Engineer: What surface does this minibinder cover on its target, a TlpA family protein disulfide reductase from Odoribacteraceae?

Target: MDRIFRERVKRQDYLEEYQHYRDENNRLAKGQPAVPFTFQDVDGKEVSLSDLKGKYVYIDVWATWCGPCKMEIPYLKKLEEKLHGRNIYFVSISCDEGKAGWLKFVKDEKLGGIQLNTGGDQSFMQAILCHGIPRFLLIDKDGNYINANMSRPSEPETLKILESLPGL

Starting binder: GEETEEEIFDRLIKLFFKAMRIFIGNIEAMDVFSEIAFKIGDVEKLIKYLEKLKNEPSMSDSQRERLAEVIEELKEVVRILNQ

Computed backbone of the complex, before any changes:
């Protein structure tokens, strides 16, 4: 009885946390405006989501210290090669806090697409409910989510989904 | 060592959020999951719901594998709590 009562109090606290999580999750549903961002590329130039309107956007959220993220890199490169010249941007957003290691890795591994770094900003990661990396998102030509929890490059369905997009 | 009650409860909560990460962007699954998990508090019913979701045709192989892992961990917690 006493344990069940304490568990109910703890569940009430998690209910409040859940409702906040659900509200944020609703903003990530298909068709919702994608969370805006402005981050610097490898040259220090700012790139905003709004600059990418007109093409689909496949987002890869990663870090140089993330083994599973790096295991996706060869598959991401294959997607980029297969879909080269099509109406899609490949955007990699690093959550590395140190820019120097990130820049060296991008250059050494000859990573393609648009390479961005959050600069230590936690608000984007929180807004997309990113509790772990790798994380992938797919955004349509108008800046709205197709899938805020998109399949990874190594999954066979990813290429199939991308090739089926209208006007790719 | 053997898990304390607080450690078992913490593991249960972590499993709930692990499942919720699979459902990011899915309004219906998130709503149903949360009602069972946090409002009703019935982990066995939650497991049944997750089994149903795992079997849906739209579920990717990776999502099915992740759900299967969560389901098995939830079953282990239920077994411990019922002893």
């Amino acid at each position: 009885m006493d344990r069940i009562f304490r568990e109910r109090v703890k569940r009430q606290d998690y209910l409040e946390e859940y409702q906040h999580y659900r509200d944020e999750n609703n903003r990530l549903a298909k068709g919702q405006p994608a969370v805006p961002f402005t981050f610097q590329d490898v040259d220090g130039k700012e790139v905003s989501l709004s600059d990418l309107k007109g093409k689909y956007v496949y987002i890869d959220v990663w870090a140089t210290w993330c083994g599973p993220c790096k295991m996706e890199i060869p598959y991401l490169k294959k997607l980029e090669e297969k879909l080269h010249g099509r109406n899609i941007y490949f955007v990699s957003i690093s959550c590395d806090e140190g820019k120097a290691g990130w820049l060296k890795f991008v250059k050494d591994e000859k990573l393609g697409g648009i390479q961005l770094n959050t600069g230590g900003d936690q608000s984007f990661m929180q807004a997309i409910l990113c509790h772990g990396i790798p994380r992938f998102l797919l955004i349509d030509k108008d800046g709205n989510y197709i899938n805020a929890n998109m399949s990874r490059p190594s999954e066979p369905e990813t290429l199939k989904i991308l090739e089926s997009l209208p006007g790719l | 060592g053997e898990e304390t009650e607080e450690e078992i409860f913490d593991r249960l909560i972590k499993l709930f959020f692990k499942a919720m990460r699979i459902f990011i962007g899915n309004i219906e699954a998130m709503d149903v999951f949360s009602e069972i998990a946090f409002k009703i508090g019935d982990v066995e019913k939650l497991i049944k719901y997750l089994e149903k979701l795992k079997n849906e045709p739209s579920m990717s192989d990776s999502q099915r594998e992740r759900l299967a892992e969560v389901i098995e961990e939830l079953k282990e917690v239920v077994r411990i709590l019922n002893q």

Analyst: Its first two helices and their connecting loop cover a tyrosine-rich helical face and neighboring residues. All structures and outcomes here are computed predictions, with no binding measured.

Engineer: Would ordering E5D/K39E/D61S give me a better binder?

Analyst: Yes, a better one is predicted, and this mutant becomes the working design. Binder Ser61 hydrogen-bonds to target Glu155 and Glu157, where Asp61 only grazed Glu157, so it may relieve charge repulsion. Binder Glu39 gains a hydrogen bond to target Tyr18, while binder Asp5 hardly engages. The credit can't be divided.

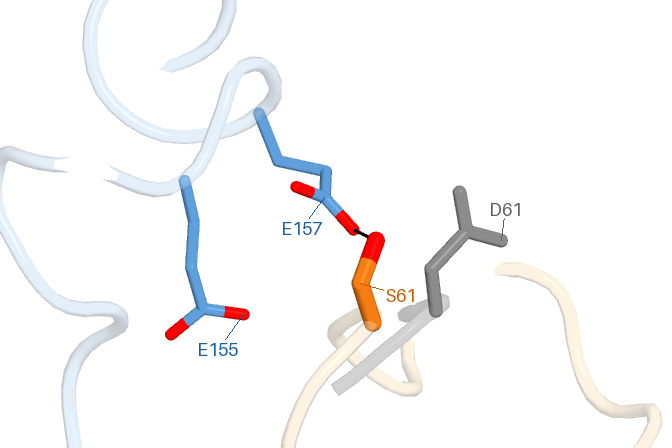
D61S beside target Glu155 and Glu157, with the old side chain gray, the new one orange and target residues blue. Throughout, dashed lines are the polar contacts of just the one model drawn; the discussion ignores those that don't recur across predictions.

Engineer: Is R21E/D42N/L81R harmful or helpful?

Analyst: Roughly neutral in the prediction, so it isn't kept. Binder Glu21 retains target His131 and adds Tyr21. Binder Arg81 loses leucine's packing against target Met1, binder position 42 stays uninvolved, and the pose shifts.

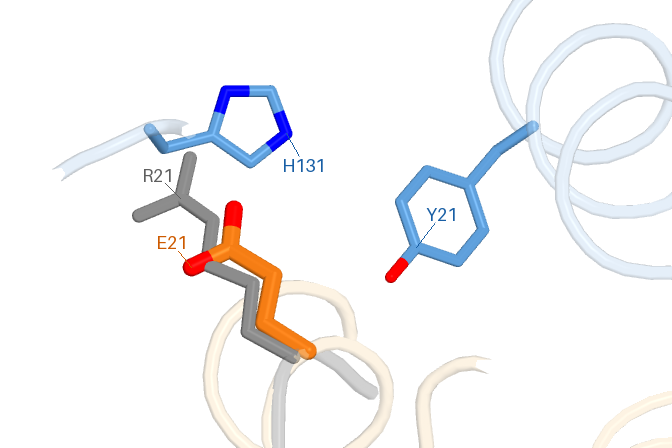
R21E with target Tyr21 and His131.

Engineer: True or false: F9Q/S34V/A37M weakens binding.

Analyst: True, predicted binding is far worse. Binder Phe9 lies against target Phe5, Arg8, Val9 and Tyr14, whereas glutamine reaches only Arg8. Binder Val34 still meets target Tyr18, and binder Met37 only skims target Phe5. Lost hydrophobic packing or added bulk on helix 2 could be responsible.

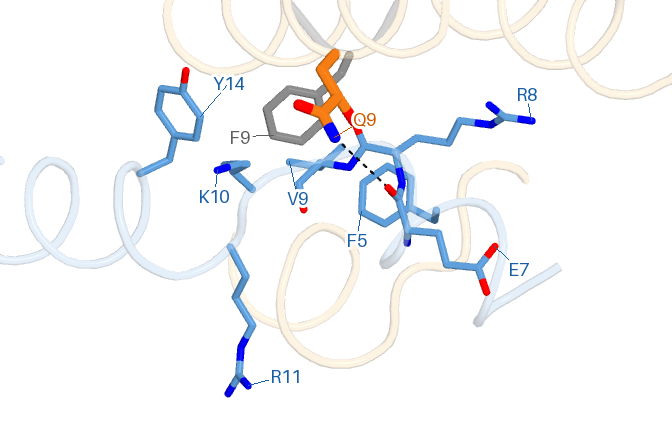
F9Q with target Phe5, Arg8, Val9 and Tyr14.

Engineer: Would M30F/S62D impair recognition of the target?

Analyst: Yes, modelled recognition suffers. Binder Phe30 keeps methionine's target partners, Tyr21, Arg22 and Asn25, and binder Asp62 adds a salt bridge to target Arg152. However, binder Ile24 loses target Asn149, perhaps because the rigid ring disturbs the nearby loop.

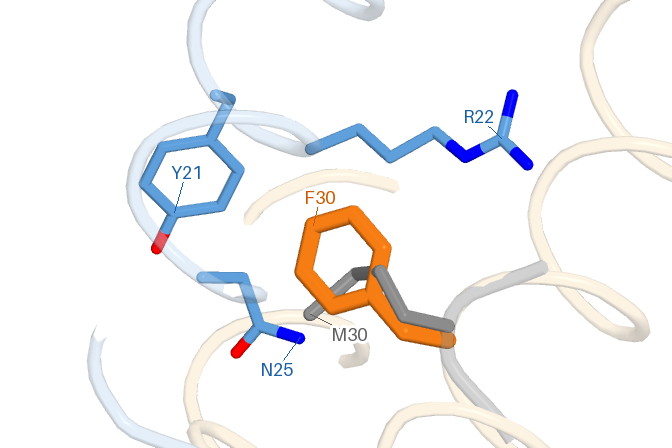
M30F with target Tyr21, Arg22 and Asn25.

Engineer: Would E6Q/F16Y get me a better binder?

Analyst: No, an equivalent one is expected, so the working design stands. Binder position 6 gives up its salt bridge to target Arg8, and binder position 16 its packing against target Phe5. Both contacts seem dispensable.

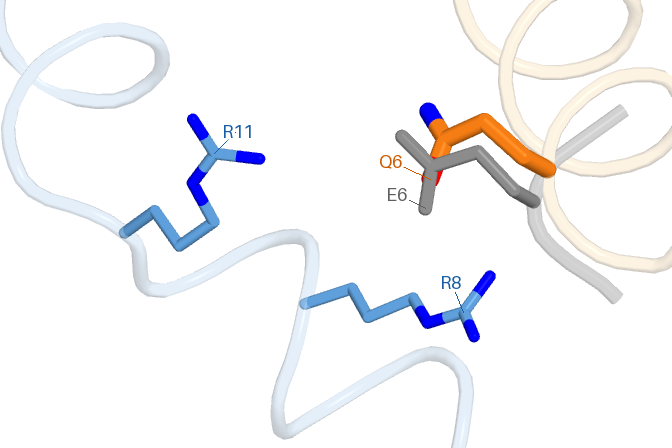
E6Q with target Arg8 and Arg11.

Engineer: Does I24Q/S60N help or harm the complex?

Analyst: It does severe harm, leaving no reliably predicted placement. Binder Ile24 normally nestles against target Leu28, Leu129 and Asn149, while binder Ser60 hydrogen-bonds to target Glu155. A polar glutamine probably suits those leucines poorly, though it isn't tested alone.

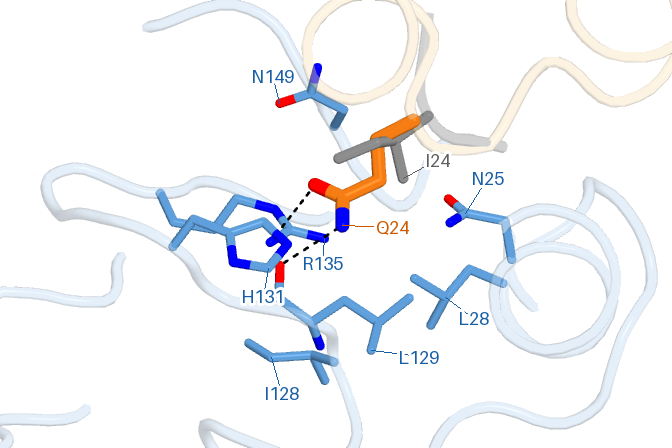
I24Q with target Leu28, Leu129 and Asn149.

Engineer: True or false: E39V/G41I/S62Y binds less well than the working design.

Analyst: True, far less well by prediction. Binder Val39 cannot make glutamate's hydrogen bond to target Tyr18. Binder Ile41 brushes target Tyr14 instead of the target's N-terminal end. Binder Tyr62 gains target Arg152, but the pose shifts and binder Phe9 leaves target Arg8 and Tyr14.

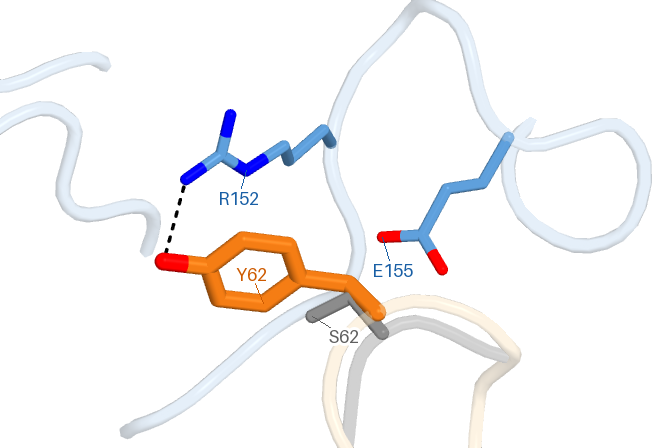
S62Y with target Arg152 and Glu155.

Engineer: Would recognition suffer with E6Y/R21Y/V43Y?

Analyst: Yes, it is predicted to. Binder Tyr6 trades the salt bridge with target Arg8 for packing against Lys10. Binder position 21 moves from target His131 to Asn149, and binder position 43 loses target Phe5. The pose shifts, possibly to accommodate the larger rings.

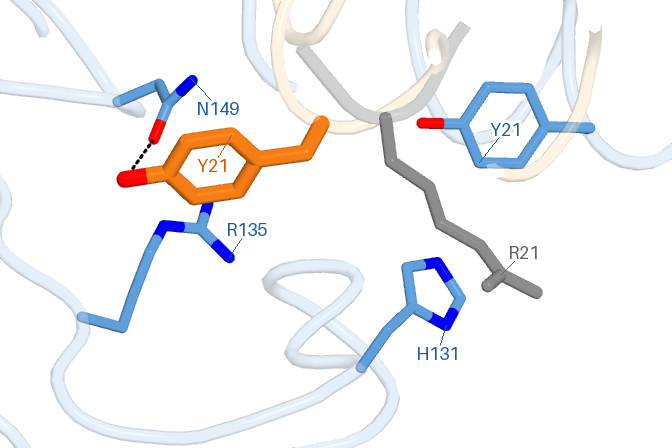
R21Y with target His131 and Asn149.

Engineer: Would I27F/S60N be a better binder to order?

Analyst: No, it is modelled as worse. Binder position 27 switches from target Ala29 to Asn26. Binder Asn60 rests against target Ser151, giving up serine's hydrogen bond to Glu155. Either larger side chain may fit less well.

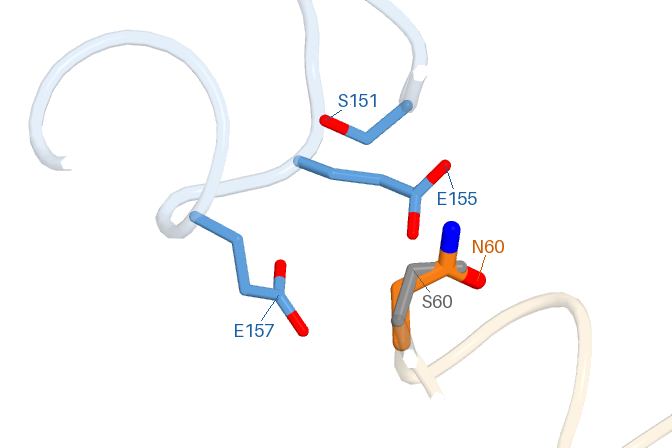
S60N with target Ser151, Glu155 and Glu157.

Engineer: Is F9V/D10F helpful or harmful?

Analyst: Neither, as computed, and it isn't kept. Binder Val9 holds target Phe5 and Arg8 but loses Val9 and Tyr14. Binder Phe10 grazes that tyrosine, and salt bridges form elsewhere. A smaller hydrophobic residue seems tolerable at binder position 9, at least in this combination.

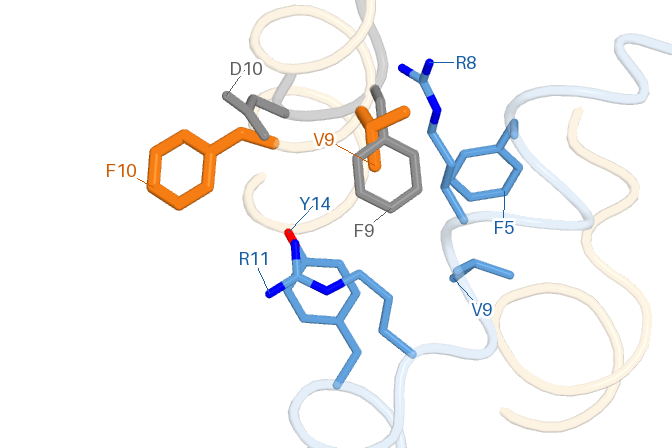
F9V/D10F with target Phe5, Arg8 and Tyr14.

Engineer: True or false: F17I/R21K reduces binding.

Analyst: True, predicted binding drops. Binder Phe17 lies against target Glu17 and Tyr18, while isoleucine makes no lasting contact. Binder Lys21 meets target His131 as arginine did, so the missing ring is the likelier cause.

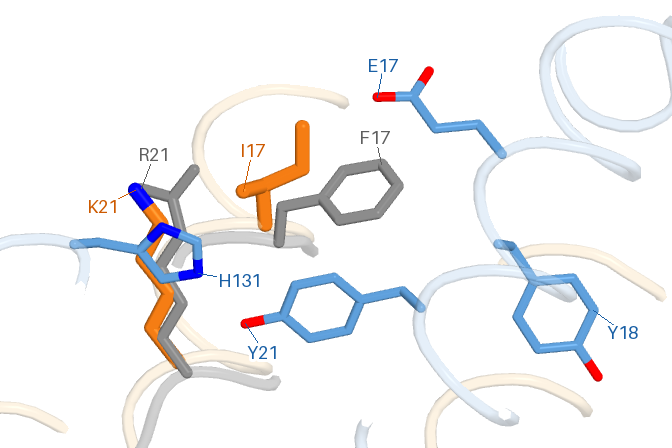
F17I/R21K with target Glu17, Tyr18 and His131.

Engineer: Would F17L/G25L/Q63A impair recognition?

Analyst: Yes, greatly: the prediction finds no convincing arrangement. In the working design, binder Gly25 makes a backbone hydrogen bond to target Asn25, and binder Gln63 only skims target Asn149. Leucine may crowd or strain the glycine's turn, though the binder also loses its Phe17 ring.

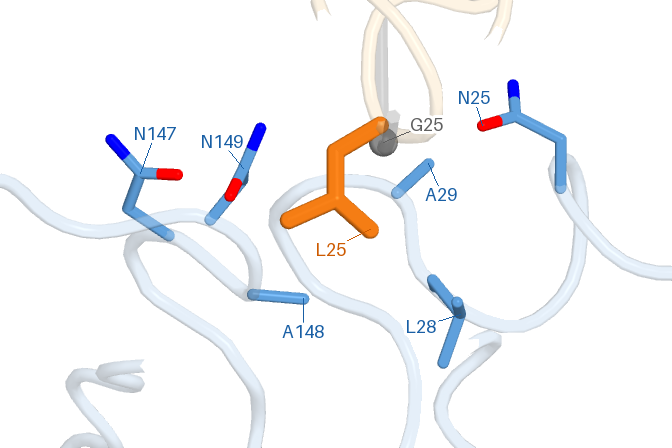
G25L laid onto the earlier design's pose, with target Asn25, Leu28 and Asn149.

Engineer: Would ordering F16D/F23W/I24P improve on what I have?

Analyst: No, expect a far worse binder. Binder Pro24 keeps target Asn149 but loses Leu28 and Leu129, again suggesting that this patch needs covering. Binder Asp16 swaps packing against target Phe5 for a hydrogen bond to Tyr14. Binder position 23 stays marginal, and the pose shifts.

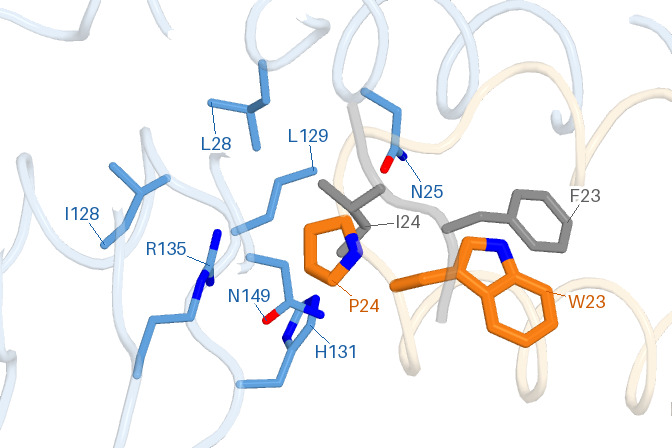
F23W/I24P with target Leu28, Leu129 and Asn149.

Engineer: Does S34G/L81I harm or help the complex?

Analyst: It helps greatly in the prediction and becomes the working design. Binder Ser34 pressed against target Tyr18, which glycine scarcely reaches, and binder Ile81 meets target Met1 as leucine did. Glycine might give the tyrosine room, but neither edit is isolated. Some contacts disappear, including binder Asp31's salt bridge to target Arg22, so contacts alone don't explain the gain.

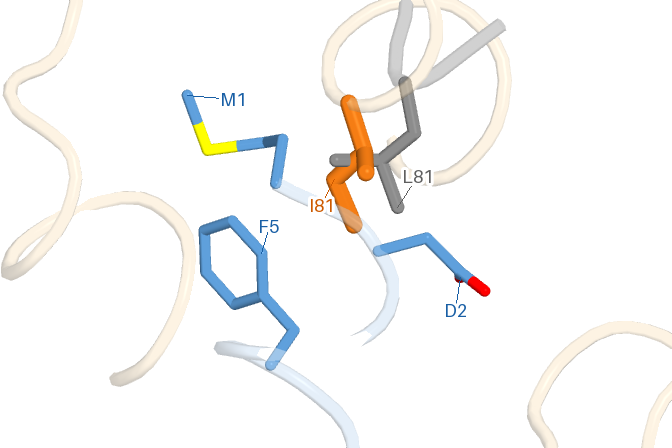
L81I with target Met1, Asp2 and Phe5.

Engineer: True or false: adding D5S/M20F weakens binding.

Analyst: True, modelled binding is weaker. Binder Ser5 gains a hydrogen bond to target Arg3, and binder Phe20 keeps methionine's contacts with target Tyr18 and Tyr21. No contact clearly explains the decline, though flexible methionine may fit those rings better.

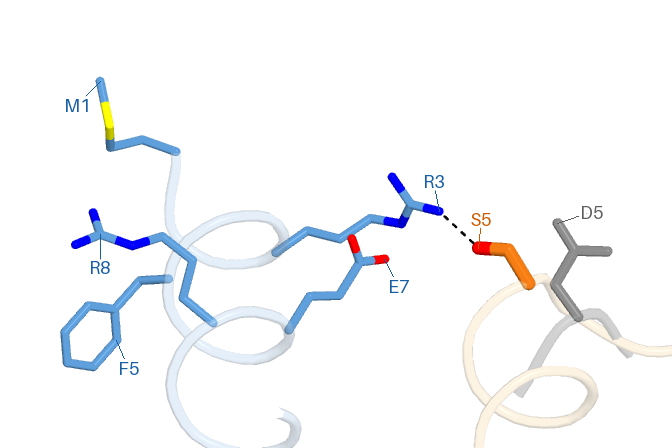
D5S with target Arg3 and Arg8.

Engineer: Would A37F/E39D hurt recognition?

Analyst: Yes, predicted recognition worsens. Binder Phe37 reaches target Arg11, Tyr14 and Leu15, where alanine had no stable contact, but binder Phe38 loses target Tyr14 and Tyr18. The new ring may displace its neighbor. Binder Asp39 also loses a faint contact with target Leu15.

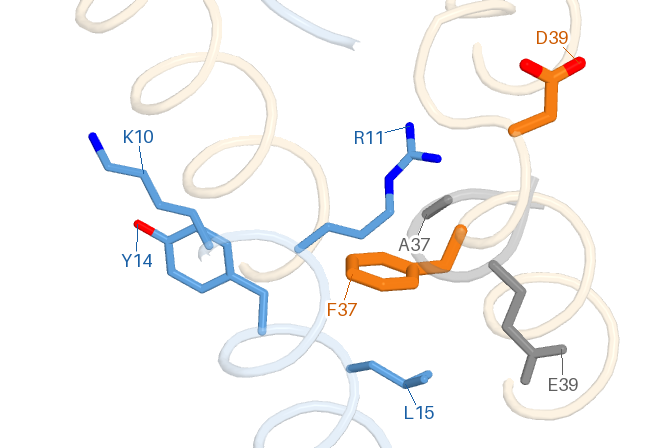
A37F/E39D with target Arg11, Tyr14 and Leu15.

Engineer: Which design comes out best overall?

Analyst: The one carrying E5D/S34G/K39E/D61S/L81I, predicted to be far better than the start, with a confidently modelled interface.

Final binder: GEETDEEIFDRLIKLFFKAMRIFIGNIEAMDVFGEIAFEIGDVEKLIKYLEKLKNEPSMSSSQRERLAEVIEELKEVVRIINQ

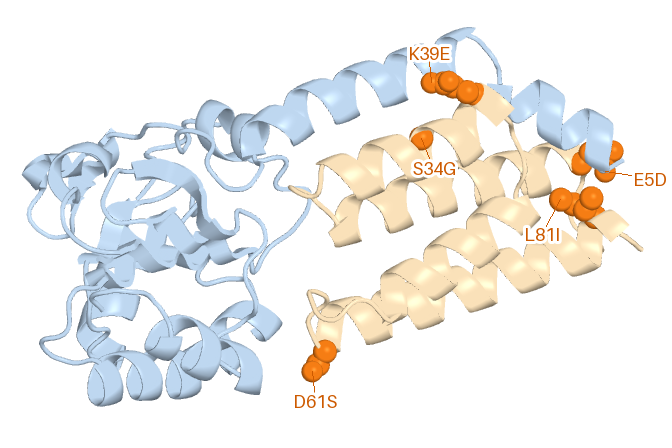
The final complex, with the target pale blue, the binder pale orange and side chains that differ from the start as orange spheres.

Engineer: What does this target want from a binder?

Analyst: The predictions favor hydrophobic cover along target Tyr14, Glu17, Tyr18 and Tyr21, supplied by binder Phe9, Ile13, Phe17, Met20, Met30 and Phe38. In the binder's loop, they favor branched, nonpolar Ile24 against target Leu129 and compact Gly25 beside target Asn25. The preferred combinations also put binder Gly34 near target Tyr18, and small, neutral binder Ser61 and Ser62 against target Glu157 and Glu155.

They disfavor mutants with glutamine or proline at binder position 24, bulk at 25, an aliphatic residue at 17, or phenylalanine at 20, 27, 30 or 37. These edits all come in combinations, so each single-position preference remains an inference.